How does a binder grip a surface that mixes exposed hydrophobic side chains with charged groups? Covering the former releases ordered water, while covering the latter is costly unless polar partners are supplied. Our target, a nucleotidyltransferase domain-containing protein from a Deltaproteobacteria bacterium, presents such a surface, and our binder is a nanobody.

Target sequence: MRHIISLSSVKAIYLNREELLEELKKACEDALKKFPTIREILLFGSLARGEETGLSDIDLFIVAENLPDNPFERIKPYFDFFADRLKIGIDIIVVNPSEKENFKELLKNSLPLIVRSKEV

Starting nanobody: QVQLVESGGGLVQAGGSLRLSCAASGRTSGINLMGWFRQAPGKERESVAAIQWRTGSAHYADSVKGRFTISRDNSKNTVYLQMNSLKPEDTAVYYCAALVYYFGGRASYEIYWGQGTQVTVSS

Modelled complex:
Amino acid sequence: MRHIISLSSVKAIYLNREELLEELKKACEDALKKFPTIREILLFGSLARGEETGLSDIDLFIVAENLPDNPFERIKPYFDFFADRLKIGIDIIVVNPSEKENFKELLKNSLPLIVRSKEV
Amino acid sequence: QVQLVESGGGLVQAGGSLRLSCAASGRTSGINLMGWFRQAPGKERESVAAIQWRTGSAHYADSVKGRFTISRDNSKNTVYLQMNSLKPEDTAVYYCAALVYYFGGRASYEIYWGQGTQVTVSS
Repeated sequence: MRHIISLSSVKAIYLNREELLEELKKACEDALKKFPTIREILLFGSLARGEETGLSDIDLFIVAENLPDNPFERIKPYFDFFADRLKIGIDIIVVNPSEKENFKELLKNSLPLIVRSKEV
Repeated sequence: QVQLVESGGGLVQAGGSLRLSCAASGRTSGINLMGWFRQAPGKERESVAAIQWRTGSAHYADSVKGRFTISRDNSKNTVYLQMNSLKPEDTAVYYCAALVYYFGGRASYEIYWGQGTQVTVSS
């Protein structure tokens, strides 16, 4: 065993920030195809600020239309989508467009990953 | 691995107020959301209010907007529900819930529930 907690995954995250961001952007492109209501996805937190460690999570901020009013019901489809693809820790906040304004401070140093174009 | 303990329920006259508390203990570092649900006899459990743990941003069901306020104290890992202008239709068992992320190996999350506290509003 086996276990091995994982020197390789710590190394991969730490040594491959640019590769991780590229994979994340590709996952966001796929997310826009699977979830027509997503308007934009931003990266926030330590990875967005370039302050990541080998234990850092991916912090995603998802703006989408037609969400359930109950935030507990919003998380599962997006969480499952990104967790299946990225294989590292993920923290997701999902809001509708009008709610985004309540998060200005959180998003001050965010990195936009994808924005849905006006044309379908 | 997260335990939630509610308190503050009871019997109150219509128009009155109650304040519910829910303290989280155990592995609380991954808390993303905390909130309150309620279930009246013969009805499905419904959401009441939720708070985004990181920012304090709150969400409310339409039936309680303007009357109920959710808040948090991060230092105590505690969420509160201030219930004002209570009506008989607010009578229910109120449950605290927490959505907690886990990051070992594959990412996952769990939703934890408290035992519930009875709120009864008499006319």

Numbering runs sequentially along each chain and follows no antibody convention. All structures and outcomes here are computed rather than measured, with binding changes reflecting how a structure prediction model rates each variant's interface.

The site combines helical residues, including the target's Pro71, Phe72, Ile75, Phe79 and Phe103, with strands carrying its Asp57, Asp59 and Asp91. Each design is made from the best so far, called the working design, and compared with it.

We begin with M34D in CDR1, where the binder's Met34 only grazes the target's Phe72. Predicted affinity falls, and the mutation is dropped. Aspartate grazes Phe72 too. The binder's His59 gains contact with the target's Asp69, but its Asn32 loses a hydrogen bond to the backbone of the target's Ile92. Position 34 usually faces a nanobody's core, so a buried charge may unsettle the loop.

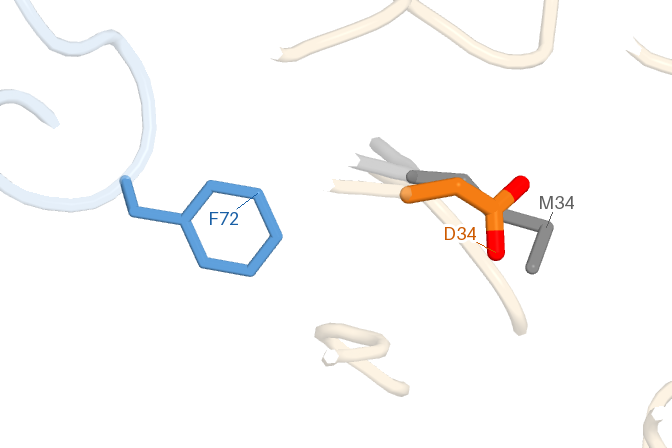
M34D near the target's Phe72, with the old side chain gray, the new one orange and target residues blue. The close-ups each come from a single predicted structure, whose polar contacts are dashed; the discussion ignores those that don't recur across predictions.

In CDR3, Y101A removes a ring that rests against the target's Phe79 and Asp91 and hydrogen-bonds to the Ile92 backbone. The mutation is predicted to be neutral and is not kept. Alanine retains only Phe79, while the binder's Leu33 reaches the target's Ile75 and its Phe103 shifts toward the target's Lys87 and Ile88. Either tyrosine's extra contacts are worth little, or the neighbors compensate.

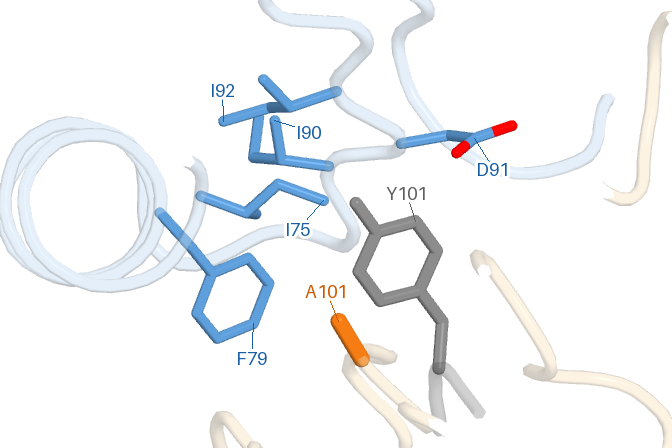
Y101A with the target's Ile75, Phe79, Asp91 and Ile92.

G35W puts tryptophan at a CDR1 position where glycine just brushes the target's Phe72. This design comes out far behind in the prediction and is discarded. The model cannot place the binder reliably, so there are no new contacts to read. Most likely the indole takes up space that Phe72 needs.

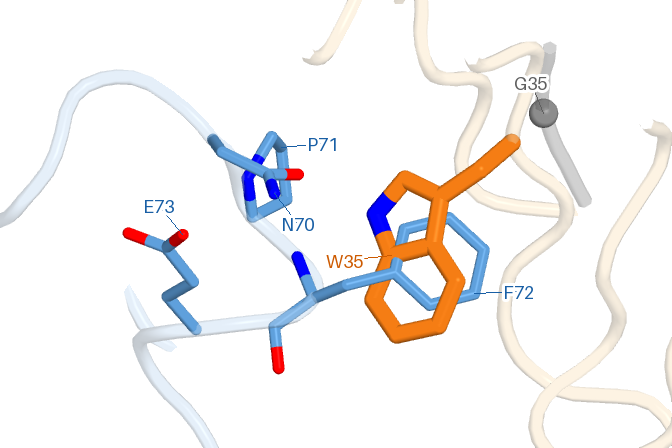
G35W laid onto the earlier design's pose, with the target's Asn70, Pro71, Phe72 and Glu73.

Next, A50I and F103M are made together. The binder's Ala50, in CDR2, touches the target's Pro71 and Phe72, and its Phe103, in CDR3, touches the target's Asp57, Gly89 and Ile90. Predicted affinity rises, and both mutations enter the working design. Isoleucine keeps alanine's partners, methionine keeps only Asp57, and the binder's His59 gains a hydrogen bond to the target's Asp69 backbone. Fuller packing around Pro71 and Phe72 is a plausible cause, but neither mutation can be credited alone.

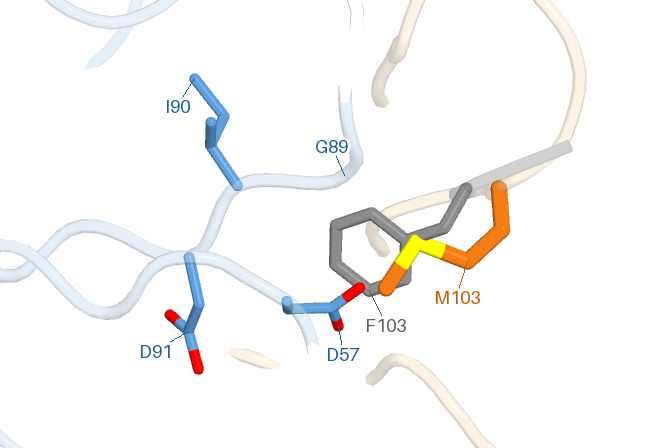
F103M with the target's Asp57, Gly89, Ile90 and Asp91.

A97F enlarges a CDR3 alanine that lies against the target's Phe72. It is predicted to be severely damaging, so alanine stays. Again no trustworthy binding arrangement emerges. As at position 35, a small residue probably helps form the hollow that receives the target's ring.

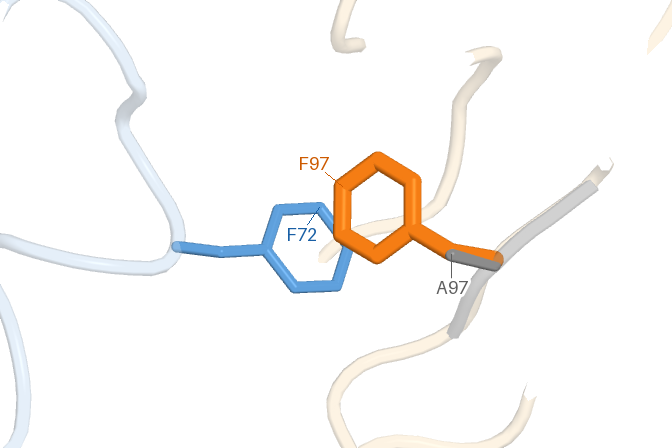
A97F laid onto the earlier design's pose, with the target's Phe72.

S108T adds a methyl group to a CDR3 serine in glancing contact with the target's Phe79. Predicted affinity holds steady, and serine is retained. Threonine's contact is equally marginal, suggesting that the methyl finds little to cover.

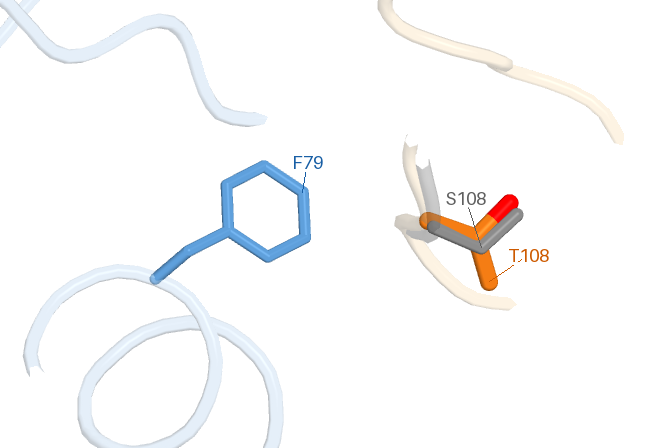
S108T beside the target's Phe79.

M103Y returns a ring to the binder's position 103, where methionine touches the target's Asp57. The substitution is predicted to be tolerated, without a gain, and is not adopted. Tyrosine meets the target's Gly89 instead, apparently trading one modest contact for another.

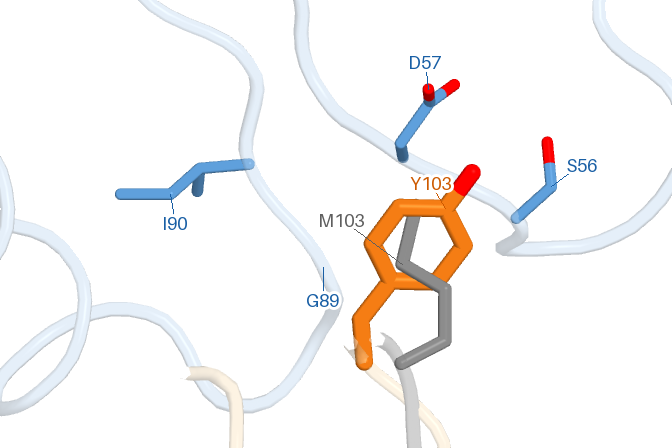
M103Y with the target's Ser56, Asp57, Gly89 and Ile90.

Now consider H59Y in CDR2. Histidine lies against the target's Asp69 and Pro71, hydrogen-bonding to both the side chain and backbone of Asp69. The variant is superior by the score and becomes the working design. Tyrosine gives up those bonds and sits against the target's Pro71 and Glu99, while the binder's Ser57 gains a hydrogen bond to the target's Asn102 backbone. The larger ring may seat CDR2 more snugly.

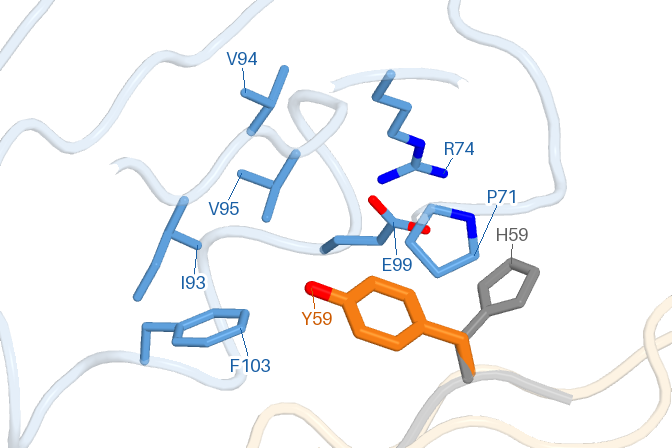
H59Y with the target's Pro71, Arg74, Glu99 and Phe103.

Y109I replaces a CDR3 tyrosine spanning the target's Ile75, Lys76 and Phe79. Predicted affinity falls sharply, and tyrosine stays. Isoleucine reaches the same residues, and the binder's Met103 gains Phe79. In CDR2, however, Gln52 loses the target's Phe103, Arg54 loses its Phe44, and the Ser57 hydrogen bond disappears. A flat ring may brace the whole binder in a way that a branched chain cannot.

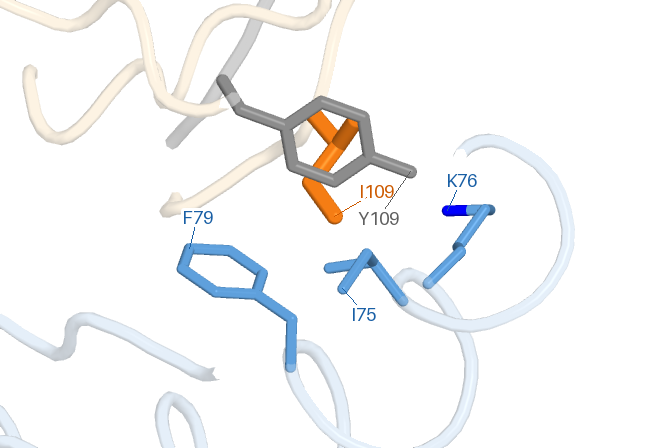
Y109I with the target's Ile75, Lys76 and Phe79.

Another design pairs L33I in CDR1 with T55D in CDR2. Leucine contacts the target's Pro71 and Phe72, and threonine its Phe103 and Leu106. The pair is predicted to be strongly deleterious, and neither is kept. Isoleucine preserves leucine's partners, but aspartate loses Leu106. The Ser57 hydrogen bond also goes, as does the contact of the binder's Ala107 with the target's Phe79. A carboxylate on hydrophobic surface could be responsible, as could altered branching beside Phe72.

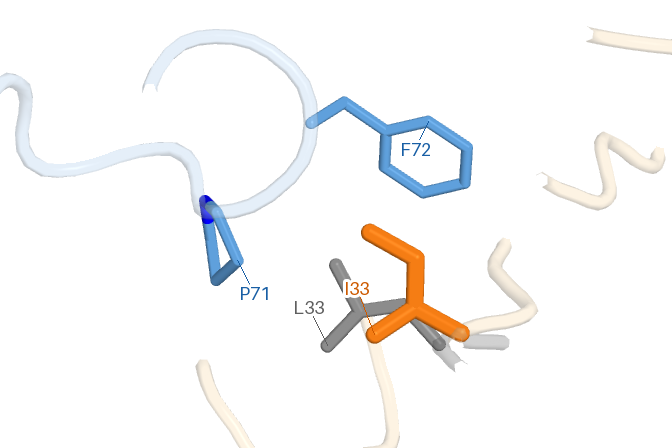
L33I with the target's Pro71 and Phe72.

T55G and Y59H then change two CDR2 residues: the threonine against the target's Phe103 and Leu106, and the tyrosine against its Pro71 and Glu99. The result is about level in the prediction, leaving the working design unchanged. Glycine makes no stable contact and the Ser57 bond is lost, while histidine keeps tyrosine's partners and hydrogen-bonds to Glu99. The effects may offset each other, but evidently neither Thr55 nor Tyr59 is indispensable.

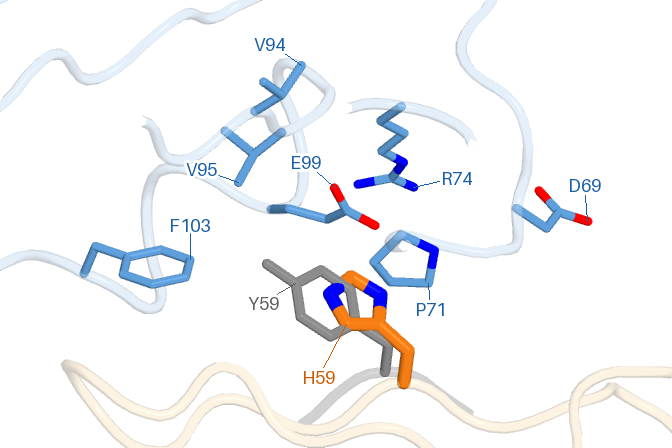
Y59H with the target's Asp69, Pro71, Glu99 and Phe103.

N32T alters a CDR1 asparagine that hydrogen-bonds to the target's Asp91 and to the Ile92 backbone. Here the variant is far inferior by the score and is set aside. Threonine holds Asp91 but misses the backbone. The binder's Tyr101 gains the target's Ile90, while Gln52 loses its contact with the target's Phe103 and Ser57 its hydrogen bond. Asparagine's longer amide, both donor and acceptor, seems better suited to this strand edge.

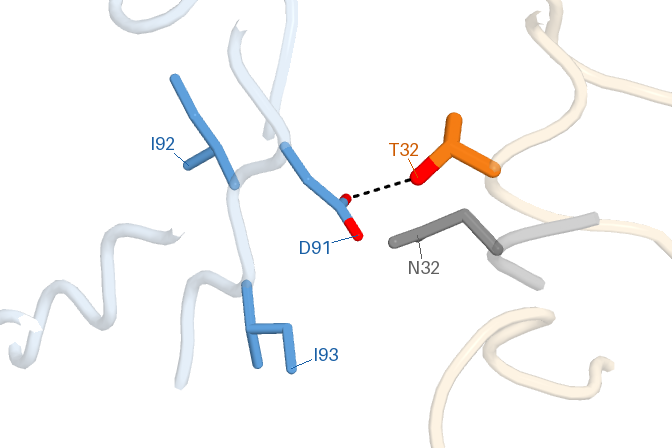
N32T with the target's Asp91, Ile92 and Ile93.

M103Y is tried again, now alongside Tyr59, replacing the methionine that touches the target's Asp57. Predicted affinity is essentially unchanged, so methionine remains. This time tyrosine reaches both Asp57 and Gly89, suggesting that extra contact here is worth little.

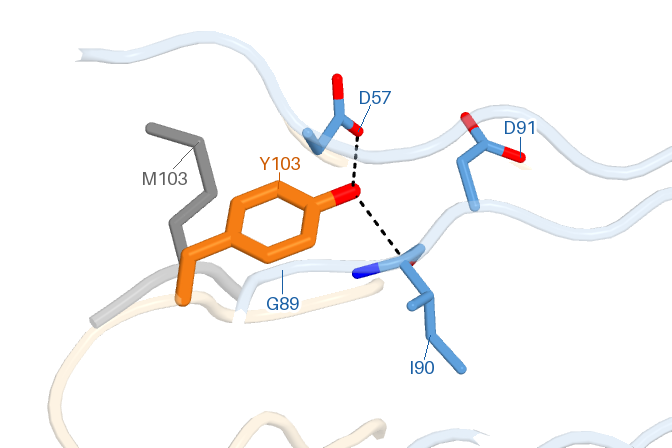
M103Y with the target's Asp57, Gly89, Ile90 and Asp91.

G105D introduces a charge at a CDR3 glycine with no lasting target contact. It is predicted to be neutral and is not carried forward. Aspartate skims the target's Val10, and the binder's Met103 loses Asp57. The carboxylate probably stays in water, where it costs little.

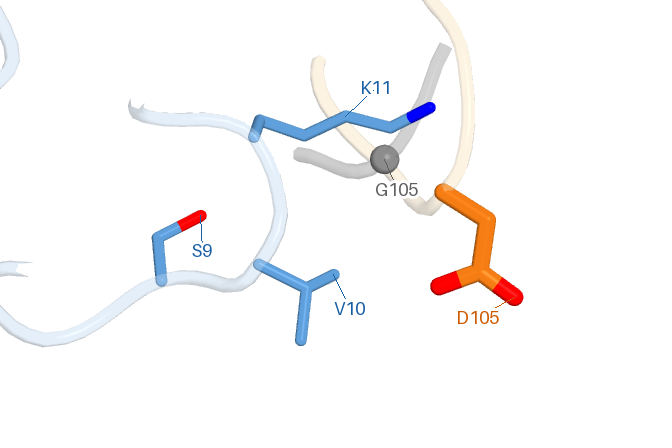
G105D near the target's Ser9, Val10 and Lys11.

Y101L revisits the CDR3 tyrosine that contacts the target's Phe79 and Asp91 and hydrogen-bonds to the Ile92 backbone. The mutation is predicted to be beneficial and joins the working design. Leucine keeps only Phe79, and a salt bridge between the binder's Arg106 and the target's Asp84 is lost, so the contacts alone do not explain the gain. Since alanine was neutral in an earlier background, perhaps the polar contacts are dispensable and leucine simply fits Phe79 best.

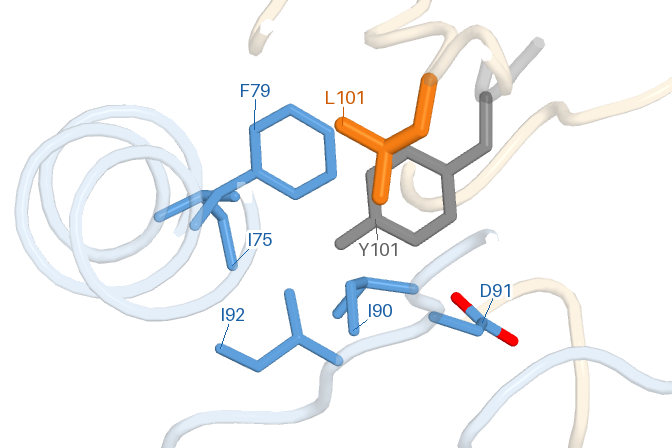
Y101L with the target's Ile75, Phe79, Asp91 and Ile92.

The best design overall carries A50I, H59Y, Y101L and F103M. It comes out far ahead of the start in the prediction, with a confidently modelled interface.

Final nanobody: QVQLVESGGGLVQAGGSLRLSCAASGRTSGINLMGWFRQAPGKERESVAIIQWRTGSAYYADSVKGRFTISRDNSKNTVYLQMNSLKPEDTAVYYCAALVLYMGGRASYEIYWGQGTQVTVSS

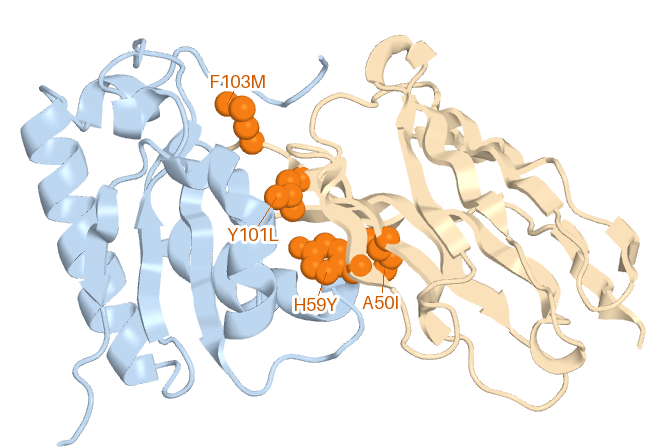
The final complex, with the target pale blue, the binder pale orange and side chains that differ from the start as orange spheres.

What does this target want? The predictions favor a fitted hydrophobic cradle for its Pro71, Phe72 and Ile75, built from the binder's Leu33, Phe37, Ile50, Leu99 and Ile111, with small residues at 35 and 97. Along the same helix, they favor tyrosine over isoleucine at binder position 109 and leucine at 101, against the target's Phe79. Tyrosine at binder position 59 is preferred on its own, though histidine serves when paired with Gly55.

On the strands, the predictions favor the binder's Asn32, which bonds to the target's Asp91 and Ile92 backbone. The binder's Arg54 forms salt bridges with the target's Asp59 and Asp91, although it was never varied. Binder positions 103, 105 and 108 tolerate the substitutions tried. The changes to avoid, by these predictions, are bulky rings at 35 or 97, aspartate at 34, threonine at 32, and the combination of Ile33 with Asp55.